The surface that this antibody Fv covered on its target, a DUF7352 domain-containing protein from Bacteroidota, was a patch of beta strands and loops near the N-terminus, together with neighboring residues from later in the chain. All structures and binding outcomes described here came from a model, and none was measured.

Target sequence: MKAIYKYQLPIQETHILELPEGYEIIRVEAIDGLFFLWAIVNTNENHPKTKCYLEFYKTGQPFKSEDLESLSFLGTCKLFIGQELCLYVFENFKPLWT

Starting design: VH: EVKLVESGGGLVQPGGSLKLSCATSGFTFGESNMYWVRQNSEKRLEWVAFISGLGTYIFYADIVKGRFTISRDNAKNTLYLQMSRLKSEDTAMYYCTRAAEIRVRGGVTVGILYDWGQGTLVTVSA VL: DIQMTQTTSSLSASLGDRVTISCRASQDIKNYLNWYQQKPDGTVKLLIFYASNLASGVPSRFSGSGSGTDYSLTISNLEQEDIATYFCQQYRNGKYTFGGGTKLEIL

In silico complex, binder last:
Amino acid sequence: MKAIYKYQLPIQETHILELPEGYEIIRVEAIDGLFFLWAIVNTNENHPKTKCYLEFYKTGQPFKSEDLESLSFLGTCKLFIGQELCLYVFENFKPLWT
Amino acid sequence: EVKLVESGGGLVQPGGSLKLSCATSGFTFGESNMYWVRQNSEKRLEWVAFISGLGTYIFYADIVKGRFTISRDNAKNTLYLQMSRLKSEDTAMYYCTRAAEIRVRGGVTVGILYDWGQGTLVTVSA
Amino acid sequence: DIQMTQTTSSLSASLGDRVTISCRASQDIKNYLNWYQQKPDGTVKLLIFYASNLASGVPSRFSGSGSGTDYSLTISNLEQEDIATYFCQQYRNGKYTFGGGTKLEIL
């Protein structure tokens, strides 16, 4: 059975999120000063998990690699931690940093 | 196995400066978000500063903004706090903490100060 | 800013007792709340995260409950090692604020 699950994410440059194989990320958004990601997932607790590699960028921040073909843009969000921070969120299908 | 060891505390006069260090081991430091948290003589805990794993995202509590600088040296597995223009209200035990992720059904929870050092005492007194 | 209040600063109980420590937020924190234990030697560890989830290695006699603005930590079957100060902490708005702490003493 599949459902939409919500995942809270840290504020950091990269993040590895373990998700059920065959996941589909459908939304990223900041709500109440916290960052969230929504994905369609298989809800069977024994379903195999895989790694989802996320990269976070602010305006003007250089990309980690000049080859952007492995990146899939997921959206933007604004976070407020004492000041405004606007992040651009990508999934990386060929991460070099791990 | 996870170790966080603060140092650099001491007695300093108002208006003075001090640099704290936190030596770490037992985890991948460059992948970890780090915090400074302080505890005053009334045992009140207060978040001071945050730095992301590569140092790209940095936040300060309002009361220390402009006076304190958090930094990290990932090659040395060390976190720093440079304190300047110190005031008597900055007197506290300063803790280095490591953020951790814990999965719950339907998401990952963040903002958890999972590993704490022993603290280093800063006293600001005339 | 979200203020966190622990109105009981100190409490005494006997071995085997059940105690409840309260924490109140100045506004709804949507279960974005953790509980920490600070031993007399100053060491701090996480007990409860996201209002009710037990951290790894924490005995099941600890439990968390509550919602909205009112949260509680319950310790059942009190043991000598539970002598400590207990702090709540909210993280809803990305600014982390702590309660004033509740010191637990065992008679």

Binder residues are marked HC (heavy chain) or LC (light chain), and all others belong to the target. Numbering runs sequentially along each chain and follows no antibody scheme.

In the starting design, HC CDR2 surrounded Glu13 in a target loop with hydrogen bonds and set aromatic rings against Ile11. HC CDR3 lay along Gln8 to Pro10, while the light chain met Asp32, Leu34 and Phe36. Each mutant was built on the best design so far and compared with it.

The first mutant, HC p.Val108Ile/LC p.Arg92Lys, had lower predicted affinity. HC Val108 had formed a backbone-to-backbone hydrogen bond with target Gln8, whereas isoleucine only grazed Lys6. LC Lys92 still lay against Asp32 but lacked the salt bridge made by arginine, whose forked tip pairs well with a carboxylate. Either loss could have contributed.

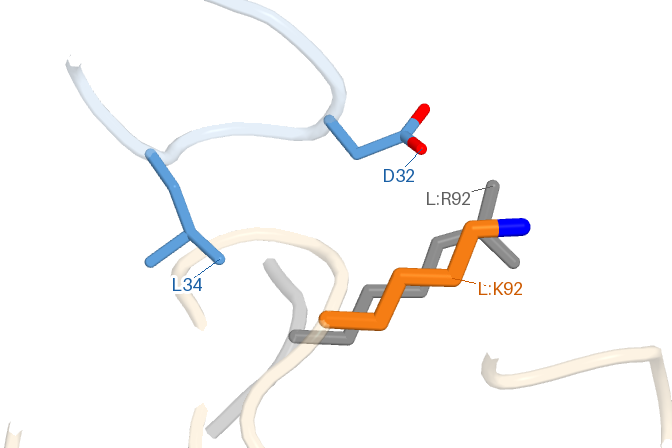
LC p.Arg92Lys near target Asp32 and Leu34, with the old side chain in gray, the new one in orange and target residues in blue. In every panel, a dashed line is a polar contact in that particular model; the discussion ignores those that don't recur across predictions.

HC p.Gly106Arg/LC p.Arg92Asn was computed to be strongly unfavorable. The model could not place this mutant reliably, so its contacts were unknown. HC Gly106 had skimmed target Tyr5, Lys6 and Tyr7, and arginine might have brought an unwelcome positive charge near the lysine. Neutral LC Asn92, meanwhile, could not form a salt bridge with Asp32.

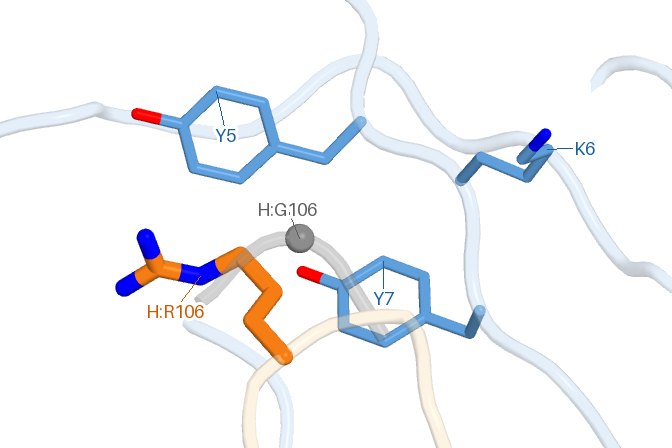
HC p.Gly106Arg with target Tyr5, Lys6 and Tyr7.

With HC p.Gly107Ser, predicted affinity was higher. Glycine had only brushed target Lys6 and Tyr7, but the serine hydroxyl hydrogen-bonded to the Lys6 backbone, plausibly helping to fasten CDR3 to that strand. LC Lys95 also came to rest on Ile81. This mutant became the best design so far.

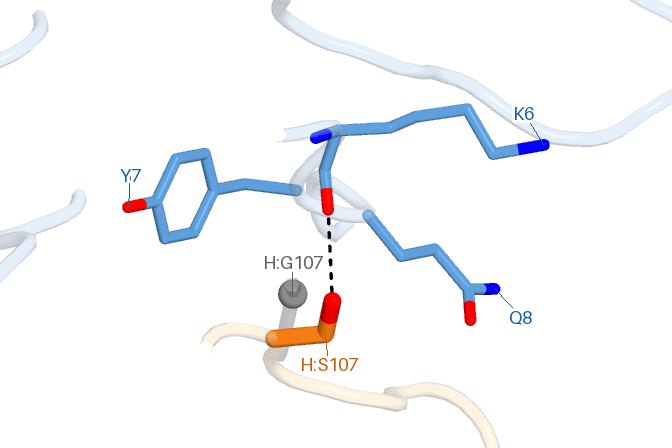
HC p.Gly107Ser beside target Lys6, Tyr7 and Gln8.

Predicted affinity was much lower for HC p.Ile58Gln/p.Phe59Pro/p.Ser107His, which had no dependable pose. HC Ile58 had made no lasting contact, but HC Phe59 had covered the hydrophobic cluster of target Ile11, Ile81 and Leu85. Proline lacks that reach and constrains the backbone, and histidine removed the hydroxyl that had bonded to Lys6. The three effects could not be separated.

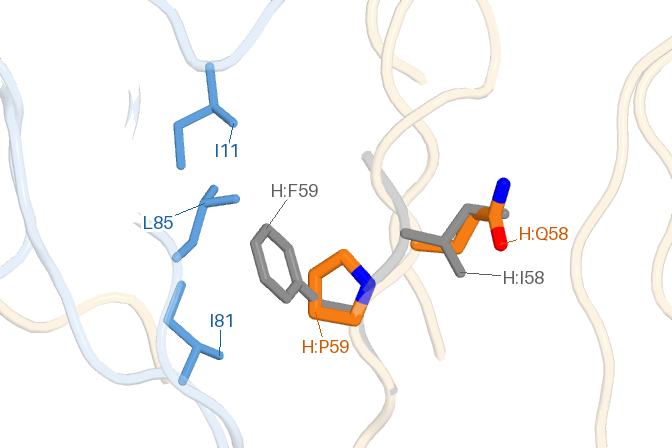
HC p.Phe59Pro/p.Ile58Gln, laid onto the earlier design's pose, with target Ile11, Ile81 and Leu85.

For HC p.Ser52Thr/p.Tyr57Asn, the computed effect was very unfavorable, and the binding position was unresolved. HC Ser52 had touched target Gln12 and hydrogen-bonded to Glu13, where an added methyl group might have been awkward. HC Tyr57 had rested against Ile11, Gln12, Glu13, Lys58 and Leu87, with hydrogen bonds to Gln61 and the Phe56 backbone. A short, polar asparagine was unlikely to replace so broad a contact.

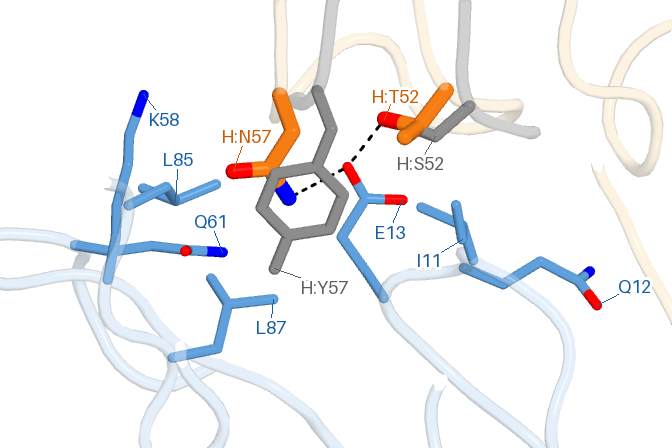
HC p.Tyr57Asn/p.Ser52Thr with target Ile11, Gln12, Glu13, Lys58, Gln61, Leu85 and Leu87.

HC p.Val110Ala gave lower predicted affinity. Alanine kept the backbone hydrogen bond to target Gln8 and the packing against Gln8 and Pro10, but no longer reached Leu9. That lost hydrophobic contact may have outweighed two gains nearby, HC Glu101 against Pro10 and a hydrogen bond from HC Thr109 to Gln8.

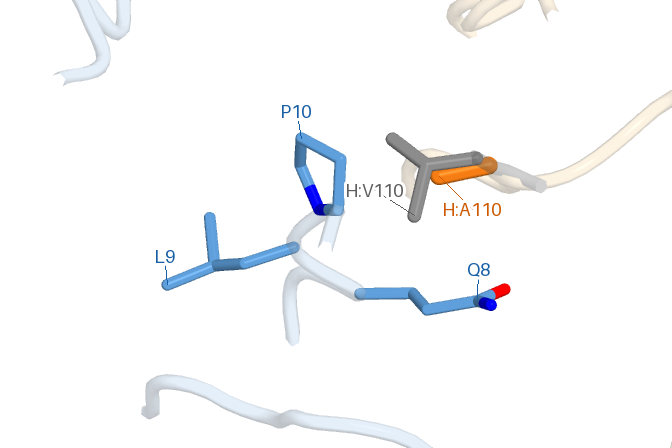
HC p.Val110Ala against target Gln8, Leu9 and Pro10.

HC p.Tyr57Phe/p.Val108Met/p.Val110Ala was computed to be highly favorable. HC Phe57 gave up the tyrosine's hydrogen bonds, kept its packing and added target Phe56 and Leu85. HC Met108 preserved the backbone bond to Gln8 while its long, flexible side chain reached Leu9, His15 and Leu17. HC Ala110 now touched Leu9 as well. Elsewhere, HC Asn33 gained a hydrogen bond to Gln12, HC Glu101 traded its hydrogen bond to His15 for packing, and LC Lys30 lost a salt bridge with Asp32.

Wider nonpolar contact was a likely explanation, although no single edit could be credited. The alanine, computed to be unfavorable alone, was either carried by its partners or better suited to its new surroundings. All three edits went forward.

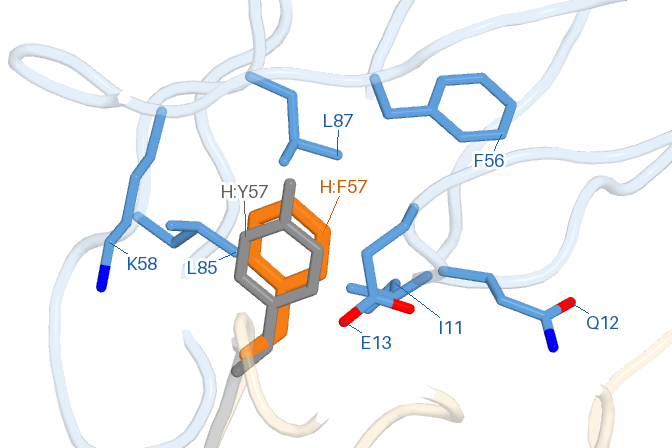
HC p.Tyr57Phe among target Ile11, Gln12, Glu13, Phe56, Lys58, Leu85 and Leu87.

Predicted affinity was higher with HC p.Ser32His/p.Ser107Gly. HC His32, like the serine before it, scarcely met target Gln12. Restoring HC Gly107 removed the side-chain bond to Lys6, but HC Gly106 and HC Met108 both formed backbone-to-backbone bonds with that residue. The methionine also gained Tyr7, while HC Phe57 lost Phe56. Serine had helped in the earlier loop, so glycine's flexibility perhaps paid off only with its new neighbors; a contribution from the histidine remained possible. This became the best design so far.

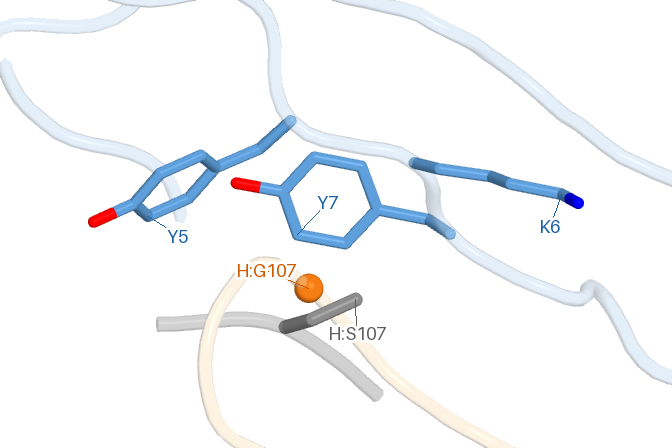
HC p.Ser107Gly alongside target Tyr5, Lys6 and Tyr7.

The mutant HC p.Glu101Thr/p.Arg103Gln was computed to be unfavorable. HC Thr101 contacted target Pro10 and His15 as glutamate had, and HC Gln103 removed a positive charge from beside Lys49, which might have been expected to help. HC Met108 lost its backbone bond to Lys6, but the contacts offered no clear explanation.

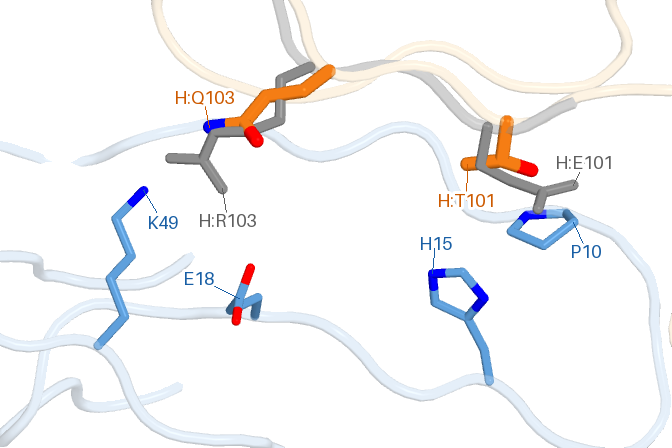
HC p.Glu101Thr/p.Arg103Gln with target Pro10, His15, Glu18 and Lys49.

HC p.Ala110Thr left predicted affinity far lower. Threonine hydrogen-bonded to target Gln8 through its side chain instead of its backbone, and its packing shrank to Pro10. HC Gly106 and HC Met108 also lost their bonds to Lys6. Since similarly sized valine had served here earlier, the polar hydroxyl was a likelier cause than bulk, perhaps drawing the loop out of alignment.

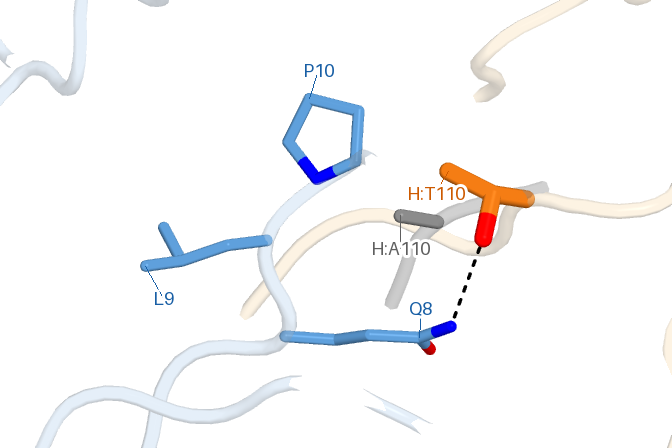
HC p.Ala110Thr near target Gln8, Leu9 and Pro10.

After HC p.Thr109His, predicted affinity was essentially unchanged. Histidine lost the threonine's hydrogen bond to target Gln8, and HC Met108 lost its bond to Lys6. However, HC Arg103 left the like-charged Lys49 and settled against Glu18. These changes may have balanced, or the lost bonds may have mattered little. The edit was not kept.

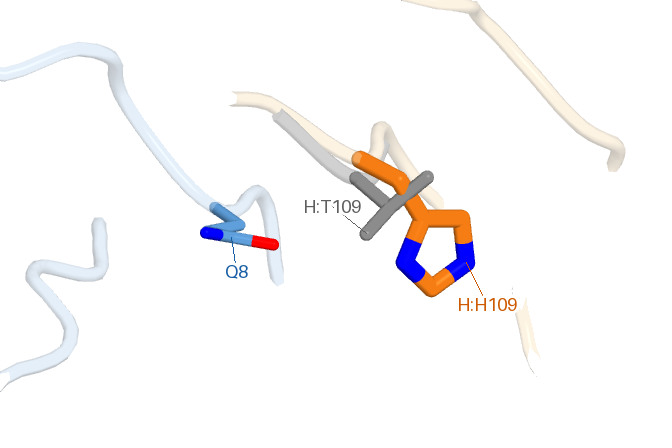
HC p.Thr109His next to target Gln8.

HC p.Phe57Ile/p.Ala110Pro was computed to be markedly unfavorable. The binder shifted on the target, and of the ring's broad contact HC Ile57 retained only Ile11. HC Pro110, lacking a backbone NH, lost the Gln8 bond and lay against Leu34 instead. HC Phe59 left Ile11, and CDR1 contacts with Gln12 disappeared. Both edits had altered central contacts, so either could have driven the shift.

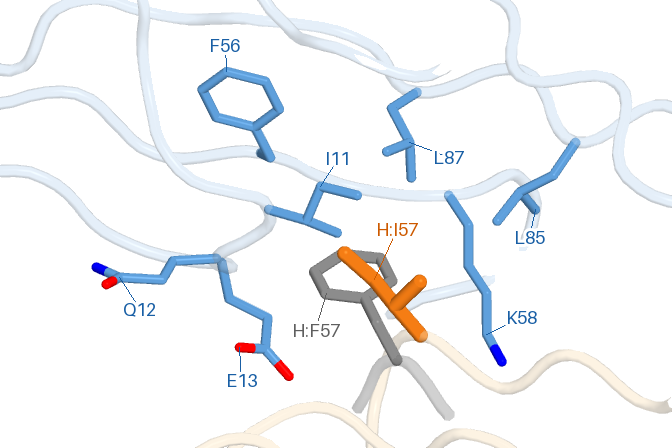
HC p.Phe57Ile with target Ile11, Gln12, Glu13, Phe56, Lys58, Leu85 and Leu87.

Much lower predicted affinity followed HC p.Gly106Pro. Glycine's backbone bond to target Lys6 vanished, and proline made no stable contact. HC Gly107 and HC Thr109 now bonded to Gln8 through their backbones, suggesting that the loop had slipped along the strand, and contacts with Gln12 and His15 were lost elsewhere. Proline's rigid ring and missing NH probably prevented the earlier pairing.

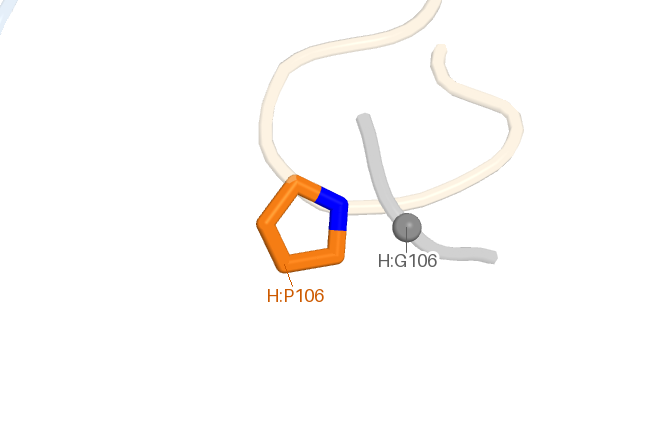
HC p.Gly106Pro, with the old binder laid onto the new pose and no target residue close enough to draw.

HC p.Gly106Tyr/LC p.Gly94Trp was computed to be about neutral. HC Tyr106 kept the backbone bond to target Lys6 and leaned on Tyr5, showing that a large side chain could fit here. LC Trp94 packed against Leu79 and Ile81, where glycine had offered almost nothing. These gains may have been offset as HC Met108 lost Leu9 and His15 and HC Thr56 lost a bond to Lys58. Neither edit was kept.

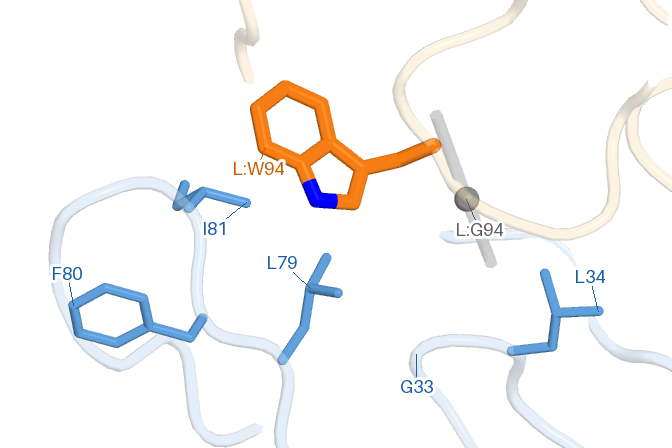
LC p.Gly94Trp near target Gly33, Leu34, Leu79, Phe80 and Ile81.

For HC p.Ala110Tyr/LC p.Asn93Tyr, predicted affinity was far lower. HC Tyr110 touched target Gln8, Leu9, Pro10 and His15, with side-chain hydrogen bonds to His15 and the Gln8 backbone, but its own backbone bond to Gln8 was gone. LC Tyr93 pressed against Asp32, which asparagine had only grazed. HC Glu31 and HC Asn33 lost contacts with Gln12, and HC Glu101 left Pro10. One or both rings may have gained local contact at the expense of the overall fit.

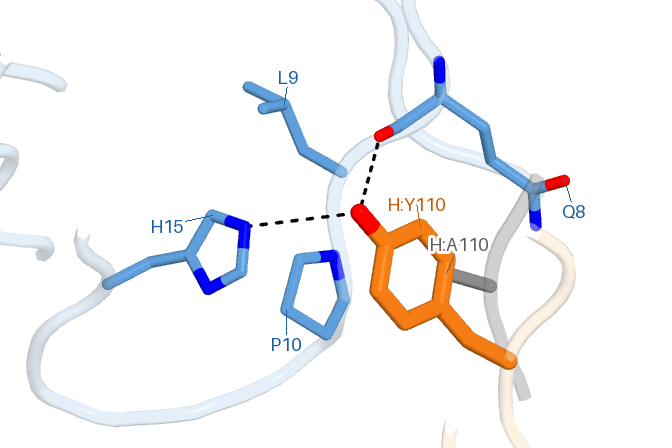
HC p.Ala110Tyr with target Gln8, Leu9, Pro10 and His15.

The best design overall carried HC p.Ser32His/p.Tyr57Phe/p.Val108Met/p.Val110Ala, with HC position 107 back at glycine. Its predicted affinity was much higher than that of the starting design, and its interface was modelled with confidence.

Final design: VH: EVKLVESGGGLVQPGGSLKLSCATSGFTFGEHNMYWVRQNSEKRLEWVAFISGLGTFIFYADIVKGRFTISRDNAKNTLYLQMSRLKSEDTAMYYCTRAAEIRVRGGMTAGILYDWGQGTLVTVSA VL: DIQMTQTTSSLSASLGDRVTISCRASQDIKNYLNWYQQKPDGTVKLLIFYASNLASGVPSRFSGSGSGTDYSLTISNLEQEDIATYFCQQYRNGKYTFGGGTKLEIL

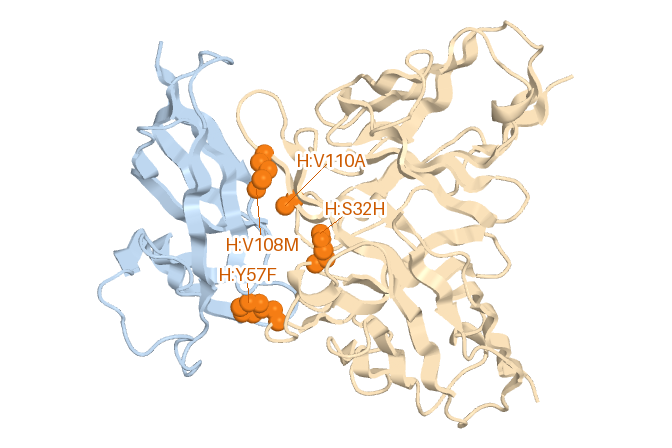
The whole final complex, with the target in pale blue, the binder in pale orange and side chains that differ from the start as orange spheres.

The predictions favored a binder that held two adjoining parts of this target. Around Ile11, Ile81, Leu85 and Leu87, they favored aromatic rings at HC 57 and 59, with no need for a hydroxyl at 57. Beside these, HC 52 to 56 supplied hydrogen bonds to Glu13. Along Lys6 to Pro10, they favored a CDR3 able to pair through its backbone, with an available NH at HC 106, glycine or serine at HC 107 depending on context, a long hydrophobic side chain at HC 108 reaching toward Leu17, and a compact nonpolar one at HC 110. At the edge, they favored keeping LC Arg92 opposite Asp32, although it was never changed alone.

The clearest things to avoid were proline at HC 106 and threonine at HC 110. Replacing either CDR2 ring with a nonaromatic residue, or putting proline or tyrosine at HC 110, also accompanied large predicted losses, though always alongside other edits. Added contacts were computed to be no guarantee of improvement when the existing ones were disturbed.